# Editing a minibinder against a bacterial PAS domain protein

A lone tryptophan, set in a β-strand among mostly nonpolar residues, marked the binding site on the target, a PAS domain-containing protein from Pseudomonadota. All structures and binding effects described here were computed, and none was measured at the bench.

Target sequence: MIADSAVAAVVTNPRLPDNPIVACNDAFVALTGYAQDEVIGRNCRFLSGADTEGAAIDTIRGALKAQRPVLVELFNYRKDGTGFRNAVMIAPIFGADGALDWYLGSQVAVEDAGVPRRDEATALIATLTDRQRAVLTGMAEGQLNKQIAFDLGLTERTVKMHRAAMLRALGARTAADAIRLAIEAGL

Starting minibinder, 65 residues: MNLDKIRKEVYRYGGLRIFIFYDEETNSPFVFMAPEDEEDDEEVAEELLEEWKRFRERFGDDFFR

This is the structural model for those sequences.
């Protein structure tokens, strides 16, 4: 059954040239006005146009190269030429062997800028210690505490303590706040 | 898809919901973003997991294996 999801979504394959869309849902078709067969095989940049922010495109490109999640807001265009503010979340999907398999993208049309400022996020991230930054990076990559602990040569208990200290240093009340700040900073 | 093997966390951000699903078998989370609306988090999460299942069915024969 084709999805009735309220959330526009695409899956891309980074192992193919130019990271093309290999799947999308009906909500994406409804949001953009492009039929599924017009979307498959294309890079999402086809939504870009004259007023699309080059800095946002660069932020996405950098995050994809780093294999990290990214949340940006940018001006995009539907098939009929109508512009809209598109809040885009893109995150990597890793296989059981740890290799990058796909990216999953979600899109929401927004009426105004709902994404917080990057400059503020960058300044907060700069206050972290090297260990706190390493933990935040692992969280933003979707690693479990056990995986972070293994990669850093620490115990899970020590990782949990660094997460708490990192949250306090960022002024973040939740893991989602910290992940938001990392995404905004392009980490 | 085995829902008993999928954990979820929901975070709110600027009128948006960020759903982080943890698939312990692949050792990798997958992340969706959804708007705030009248549907509660559990209802939206169920829809998103069904969407992920449909995407996964398309990739079952993927050459990445």
């Amino acid at each position: 059954m084709i999805a009735d999801s309220a959330v526009a979504a695409v899956v891309t394959n980074p192992r193919l040239p130019d990271n093309p869309i290999v799947a999308c849902n009906d909500a994406f078709v409804a949001l953009t006005g492009y039929a599924q067969d017009e979307v498959i095989g294309r890079n999402c940049r086809f939504l870009s146009g004259a007023d699309t922010e080059g800095a946002a495109i660069d932020t996405i490109r950098g995050a994809l190269k780093a294999q990290r999640p990214v949340l940006v807001e940018l001006f995009n265009y539907r098939k009929d030429g109508t512009g809209f503010r598109n809040a885009v979340m893109i995150a990597p999907i890793f296989g059981a062997d740890g290799a990058l398999d796909w990216y999953l993208g979600s899109q929401v049309a927004v009426e105004d800028a709902g994404v917080p400022r990057r400059d503020e996020a960058t300044a907060l991230i700069a206050t972290l210690t090297d260990r706190q930054r390493a933990v935040l990076t692992g969280m933003a990559e979707g690693q479990l505490n056990k995986q972070i602990a293994f990669d850093l040569g620490l115990t899970e208990r020590t990782v949990k303590m660094h997460r708490a200290a990192m949250l306090r240093a960022l002024g973040a009340r939740t893991a989602a706040d910290a992940i938001r700040l990392a995404i905004e900073a392009g980490l | 898809m085995n829902l008993d093997k999928i954990r979820k966390e929901v975070y709110r951000y600027g009128g948006l919901r960020i759903f982080i699903f943890y698939d312990e078998e692949t050792n990798s989370p997958f992340v969706f973003m959804a708007p705030e609306d009248e549907e509660d988090d559990e209802e939206v999460a169920e829809e998103l997991l069904e969407e992920w299942k449909r995407f996964r069915e398309r990739f079952g024969d993927d050459f990445f294996r």

Each mutant carried edits to the binder and was compared with the parent, the best design up to that point.

## 1. p.Met33Lys and p.Phe59Ile

Met33, in the binder's third strand, lay against target Leu71, Ala87, Met89, Val108 and their neighbours, and made a backbone hydrogen bond to target Ser106. Phe59, in the helix, touched target Val11, Val22, Ala23 and Trp102.

Predicted affinity fell sharply, and no reliable complex emerged. Burying lysine's charge among nonpolar side chains was a plausible cause, although isoleucine may have contributed.

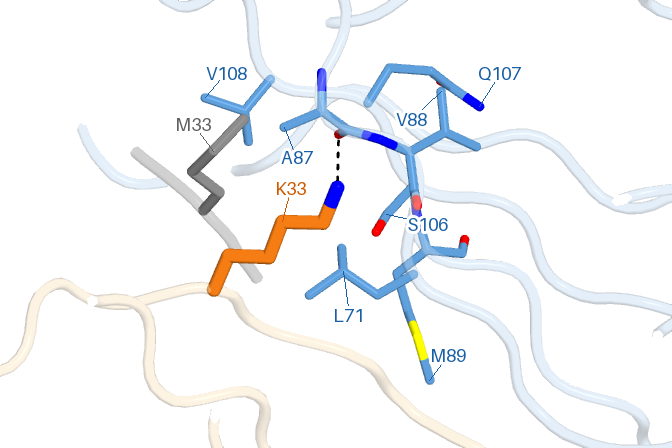
The p.Met33Lys edit near target Leu71, Met89 and Val108, with the old side chain gray, the new one orange and target residues blue. These views use one predicted model apiece and draw its polar contacts as dashes; the text counts only contacts that most of the models share.

## 2. p.Tyr13Arg and p.Ser28Trp

Tyr13, in the first strand, rested on target Leu71, Val115 and Pro116. The loop residue Ser28 touched target Phe94 and hydrogen-bonded to its backbone.

This mutant came out far behind in the prediction, with its placement uncertain. Arginine probably suited the nonpolar patch poorly, and tryptophan could hardly mimic serine's small hydroxyl.

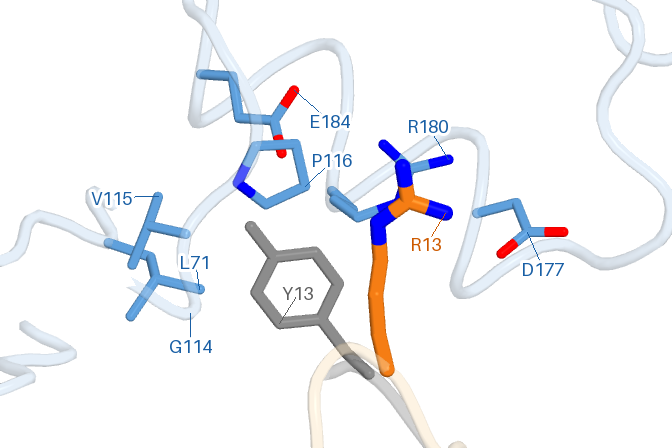
The p.Tyr13Arg edit, overlaid on the parent's pose, near target Leu71, Val115 and Pro116.

## 3. p.Phe32Gln and p.Ala34Val

In the third strand, Phe32 covered target Ala9 and Leu104, while Ala34 only grazed target Val7 and Val108.

Computed binding went down steeply, leaving no dependable pose. Exchanging an aromatic ring for a polar amide may have cost hydrophobic burial, though valine's added bulk could also have mattered.

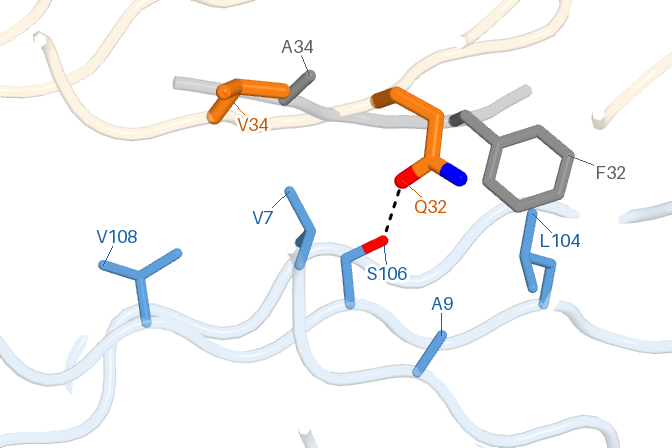
The p.Phe32Gln and p.Ala34Val edits near target Val7, Ala9, Leu104 and Val108.

## 4. p.Asn27Leu and p.Glu51Arg

Asn27, in a loop, brushed target Leu144. Glu51, in the helix, leaned on target Asn25 and hydrogen-bonded to it.

By the model, the mutant was much less likely to bind, and its contacts could not be trusted. Arginine reversed the charge and replaced a hydrogen-bond acceptor with a donor, perhaps disrupting the link to target Asn25.

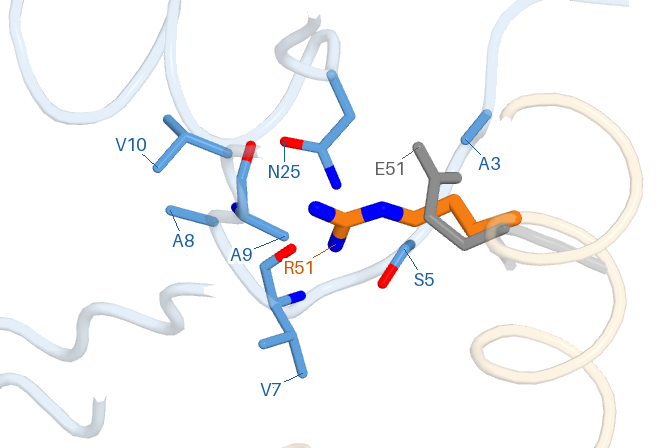
The p.Glu51Arg edit, overlaid on the parent's pose, near target Val7 and Asn25.

## 5. p.Tyr13Val and p.Phe63Ser

Tyr13 reached target Leu71, Val115 and Pro116, whereas Phe63, in the terminal loop, had no lasting target contact.

Predicted affinity was far lower, with no settled binding mode. Valine may have been too short to replace tyrosine, or serine may have weakened the binder's own packing.

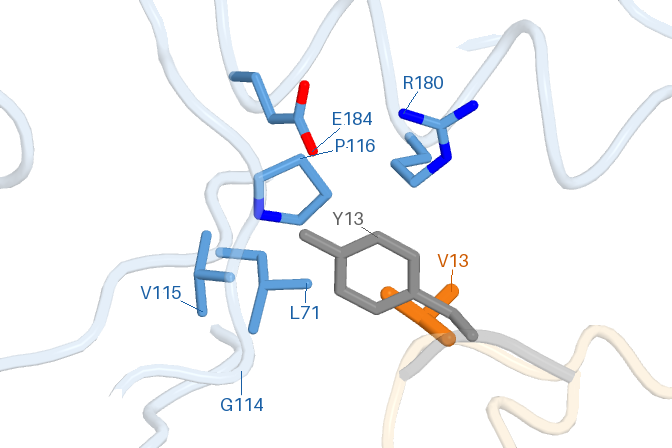
The p.Tyr13Val edit, overlaid on the parent's pose, near target Leu71, Val115 and Pro116.

## 6. p.Phe30Leu and p.Met33Thr

Both edits lay in the third strand, where Phe30 skimmed target Ile93 and Leu104, and Met33 filled the patch around target Met89.

The pair caused a large fall in computed binding, and no credible pose remained. Threonine, short and polar, probably left that patch underfilled.

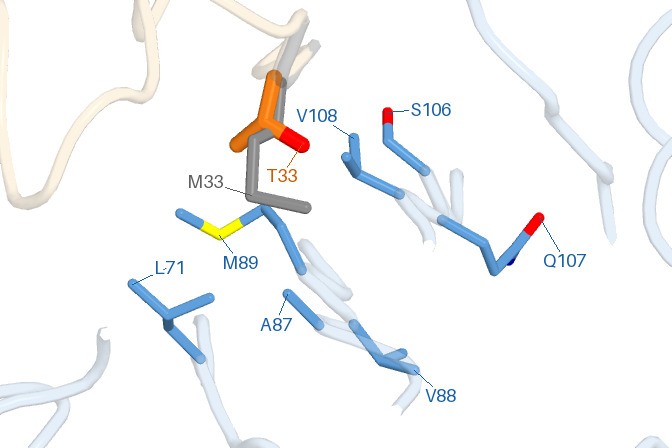
The p.Met33Thr edit, overlaid on the parent's pose, near target Leu71, Met89 and Val108.

## 7. p.Pro35Glu and p.Phe55Met

Pro35, in the third strand, sat against target Val108. From the helix, Phe55 spread across target Ala9, Val11, Ala23 and Cys24.

The prediction put this mutant far behind and left its position unresolved. Glutamate brought charge to a nonpolar contact, while methionine lacked the ring's broad face. Either could explain the loss.

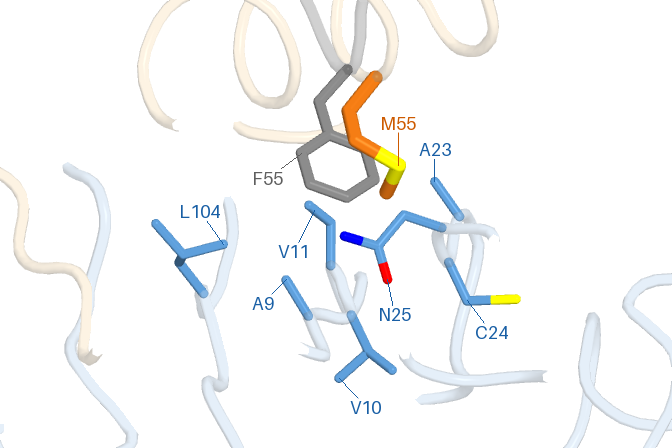
The p.Phe55Met edit, overlaid on the parent's pose, near target Ala9, Val11, Ala23 and Cys24.

## 8. p.Ser28Val and p.Phe64Pro

Ser28 hydrogen-bonded to the backbone of target Phe94, and Phe64, near the binder's end, lay on target Trp102.

Predicted affinity fell heavily, and the complex was poorly defined. Like tryptophan earlier, valine lacked serine's hydroxyl, and proline may also have distorted the tail.

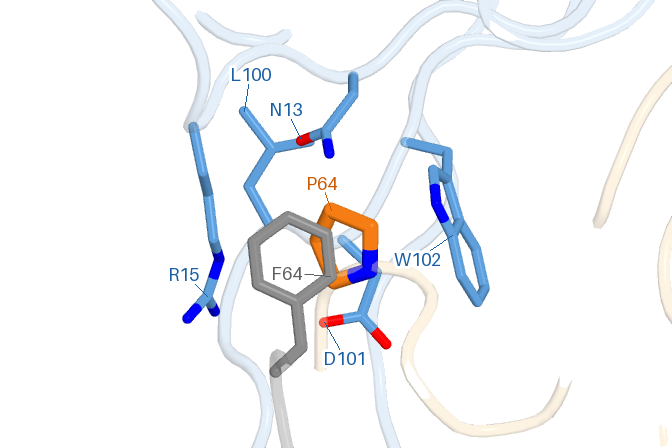
The p.Phe64Pro edit, overlaid on the parent's pose, near target Asp101 and Trp102.

## 9. p.Phe30Met and p.Met33Ala

Phe30 made only glancing contact with target Ile93 and Leu104, while Met33 extended between target Leu71, Met89 and Val108.

Binding became much less likely in the model, which found no convincing arrangement. Alanine's methyl group was probably too small for the space methionine had occupied.

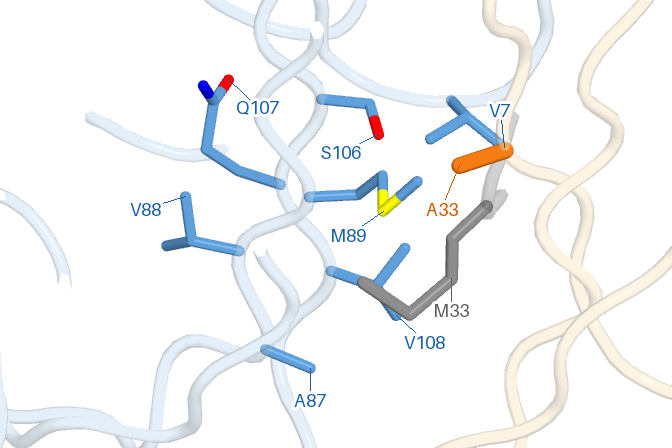
The p.Met33Ala edit near target Ala87, Met89 and Val108.

## 10. p.Gly15Arg and p.Met33Leu

Gly15, in a loop, had no regular partner on the target. Met33 occupied the patch around target Met89 and held the backbone bond to target Ser106.

Predicted affinity rose greatly, and this mutant became the parent. Leu33 kept that bond and packed against target Leu71, Ala87, Met89 and Val108, while Arg15 just reached target Glu111. The binder shifted, and its Phe64 left target Trp102. Leucine may have filled the patch with less flexibility than methionine, but neither edit was tested alone.

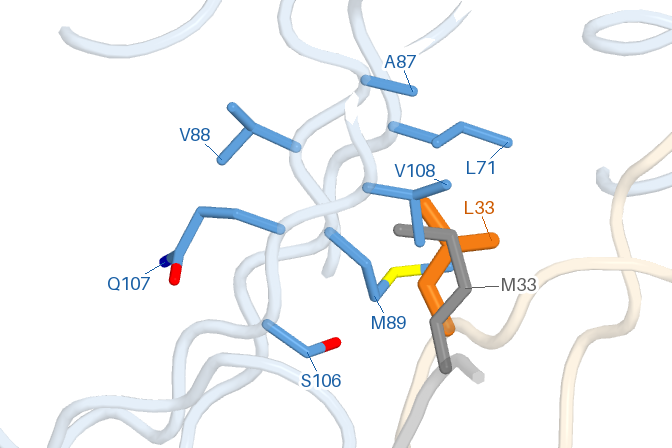
The p.Met33Leu edit near target Leu71, Ala87, Met89 and Val108.

## 11. p.Val31Ile and p.Arg65Ala

Val31, in the third strand, contacted target Met89 and Ala91. The terminal Arg65 lightly touched target Asp101.

Computed binding went down. The pose moved, Ile31 added target Pro69 to valine's partners, and Ala65 made no consistent contact. The larger side chain may have nudged the strand, or a weak charge attraction may have been lost.

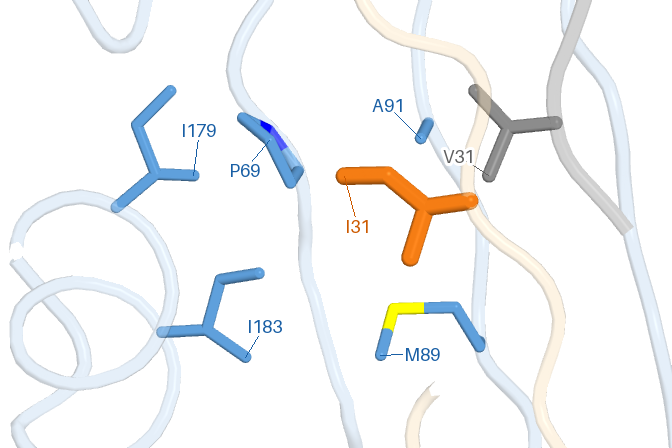
The p.Val31Ile edit near target Pro69, Met89 and Ala91.

## 12. p.Leu48Tyr and p.Phe63Pro

Leu48, in the helix, touched target Val7. In this parent, Phe63 rested on target Val11 and Trp102.

Predicted affinity was much lower. Tyr48 still met target Val7, and Pro63 kept target Trp102, lost Val11 and made a backbone hydrogen bond to target Asn13. As the pose shifted, binder Glu9 and Tyr11 gained contacts around target Ala176. However, binder Ser28 lost its bond to target Phe94, and binder Phe55 left target Ala9 and Cys24. These losses apparently outweighed the gains.

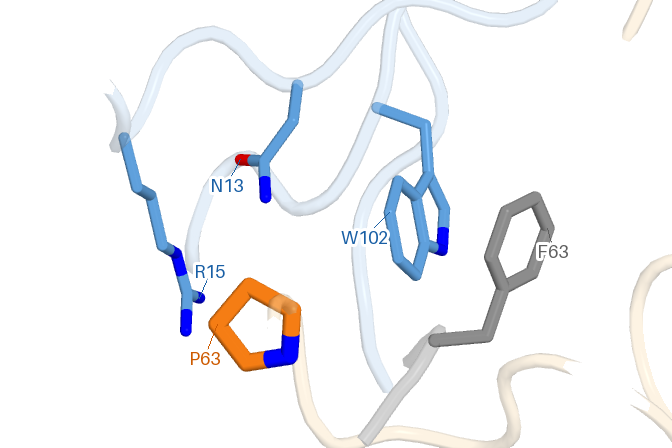
The p.Phe63Pro edit near target Asn13 and Trp102, with the parent overlaid on the mutant's pose.

## 13. p.Phe30Met and p.Leu33Ser

Phe30 now lay against target Leu104, and Leu33 against target Leu71, Ala87, Met89 and Val108.

The mutant trailed far behind in the prediction and had no well-defined pose. Serine, like threonine and alanine, probably offered too little nonpolar bulk, although each of those mutants had also lost Phe30.

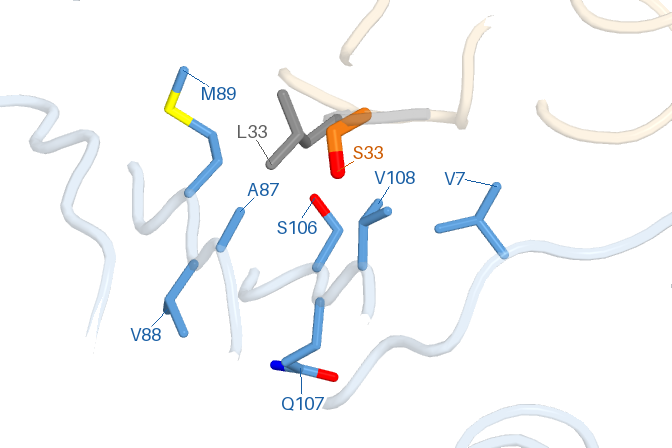
The p.Leu33Ser edit, overlaid on the parent's pose, near target Ala87, Met89 and Val108.

## 14. p.Arg12Thr and p.Glu51Asp

Arg12, in the first strand, had no persistent target contact. Glu51 both packed against and hydrogen-bonded to target Asn25.

Predicted affinity fell. Thr12 likewise found no steady partner, and Asp51 kept the hydrogen bond but lost the packing in a shifted pose. The shorter acid may have had to pull the helix out of place to reach its partner.

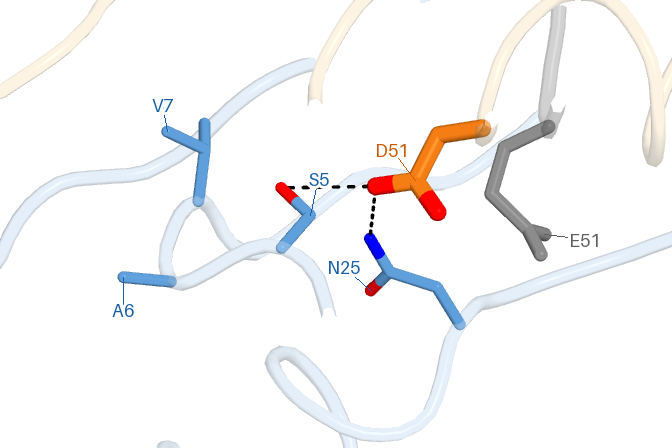
The p.Glu51Asp edit near target Val7 and Asn25.

## 15. p.Arg58Met and p.Phe59Leu

In the helix, Arg58 touched target Ala23, and Phe59 touched target Val22, Ala23 and Trp102.

Computed binding went up, and both edits were kept. Met58 stayed on target Ala23, Leu59 contacted target Val11, Val22 and Trp102, and binder Phe55 gained target Asn25. Methionine removed a charge beside a nonpolar surface, and leucine may have fitted more snugly, but their contributions were not separated.

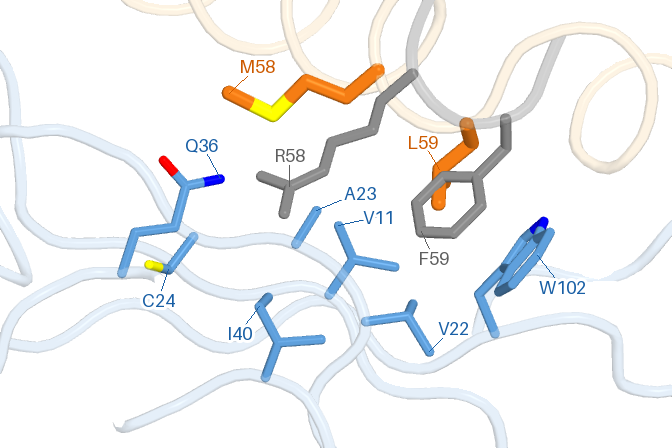
The p.Arg58Met and p.Phe59Leu edits near target Val11, Val22, Ala23 and Trp102.

## What the target wanted from a binder

The best design was mutant 15, which carried p.Gly15Arg, p.Met33Leu, p.Arg58Met and p.Phe59Leu. Its predicted affinity was far higher than the starting design's, and its interface was confidently modelled.

Final sequence: MNLDKIRKEVYRYGRLRIFIFYDEETNSPFVFLAPEDEEDDEEVAEELLEEWKRFREMLGDDFFR

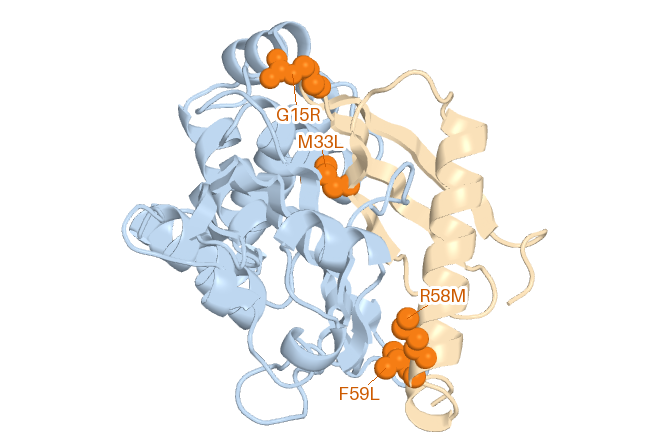
The final complex, with the target pale blue, the binder pale orange and side chains that differ from the start as orange spheres.

The predictions favored a nonpolar strand, with binder Val31 on target Met89 and Ala91, Phe32 on target Ala9 and Leu104, and Leu33 among target Leu71, Met89 and Val108, its backbone bonded to target Ser106. They also favored a hydrophobic helix face, with aromatic Trp52 and Phe55 over target Leu104, and aliphatic Met58 and Leu59 toward target Ala23 and Trp102. At the edges, the binder retained a small hydroxyl at Ser28 for target Phe94, a long acid at Glu51 for target Asn25, and the ring of Tyr13 for target Leu71.

Because edits came in pairs, these preferences remained inferences. The predictions argued against small or charged residues at binder position 33, polar replacements for its nonpolar contacts, and proline in its tail.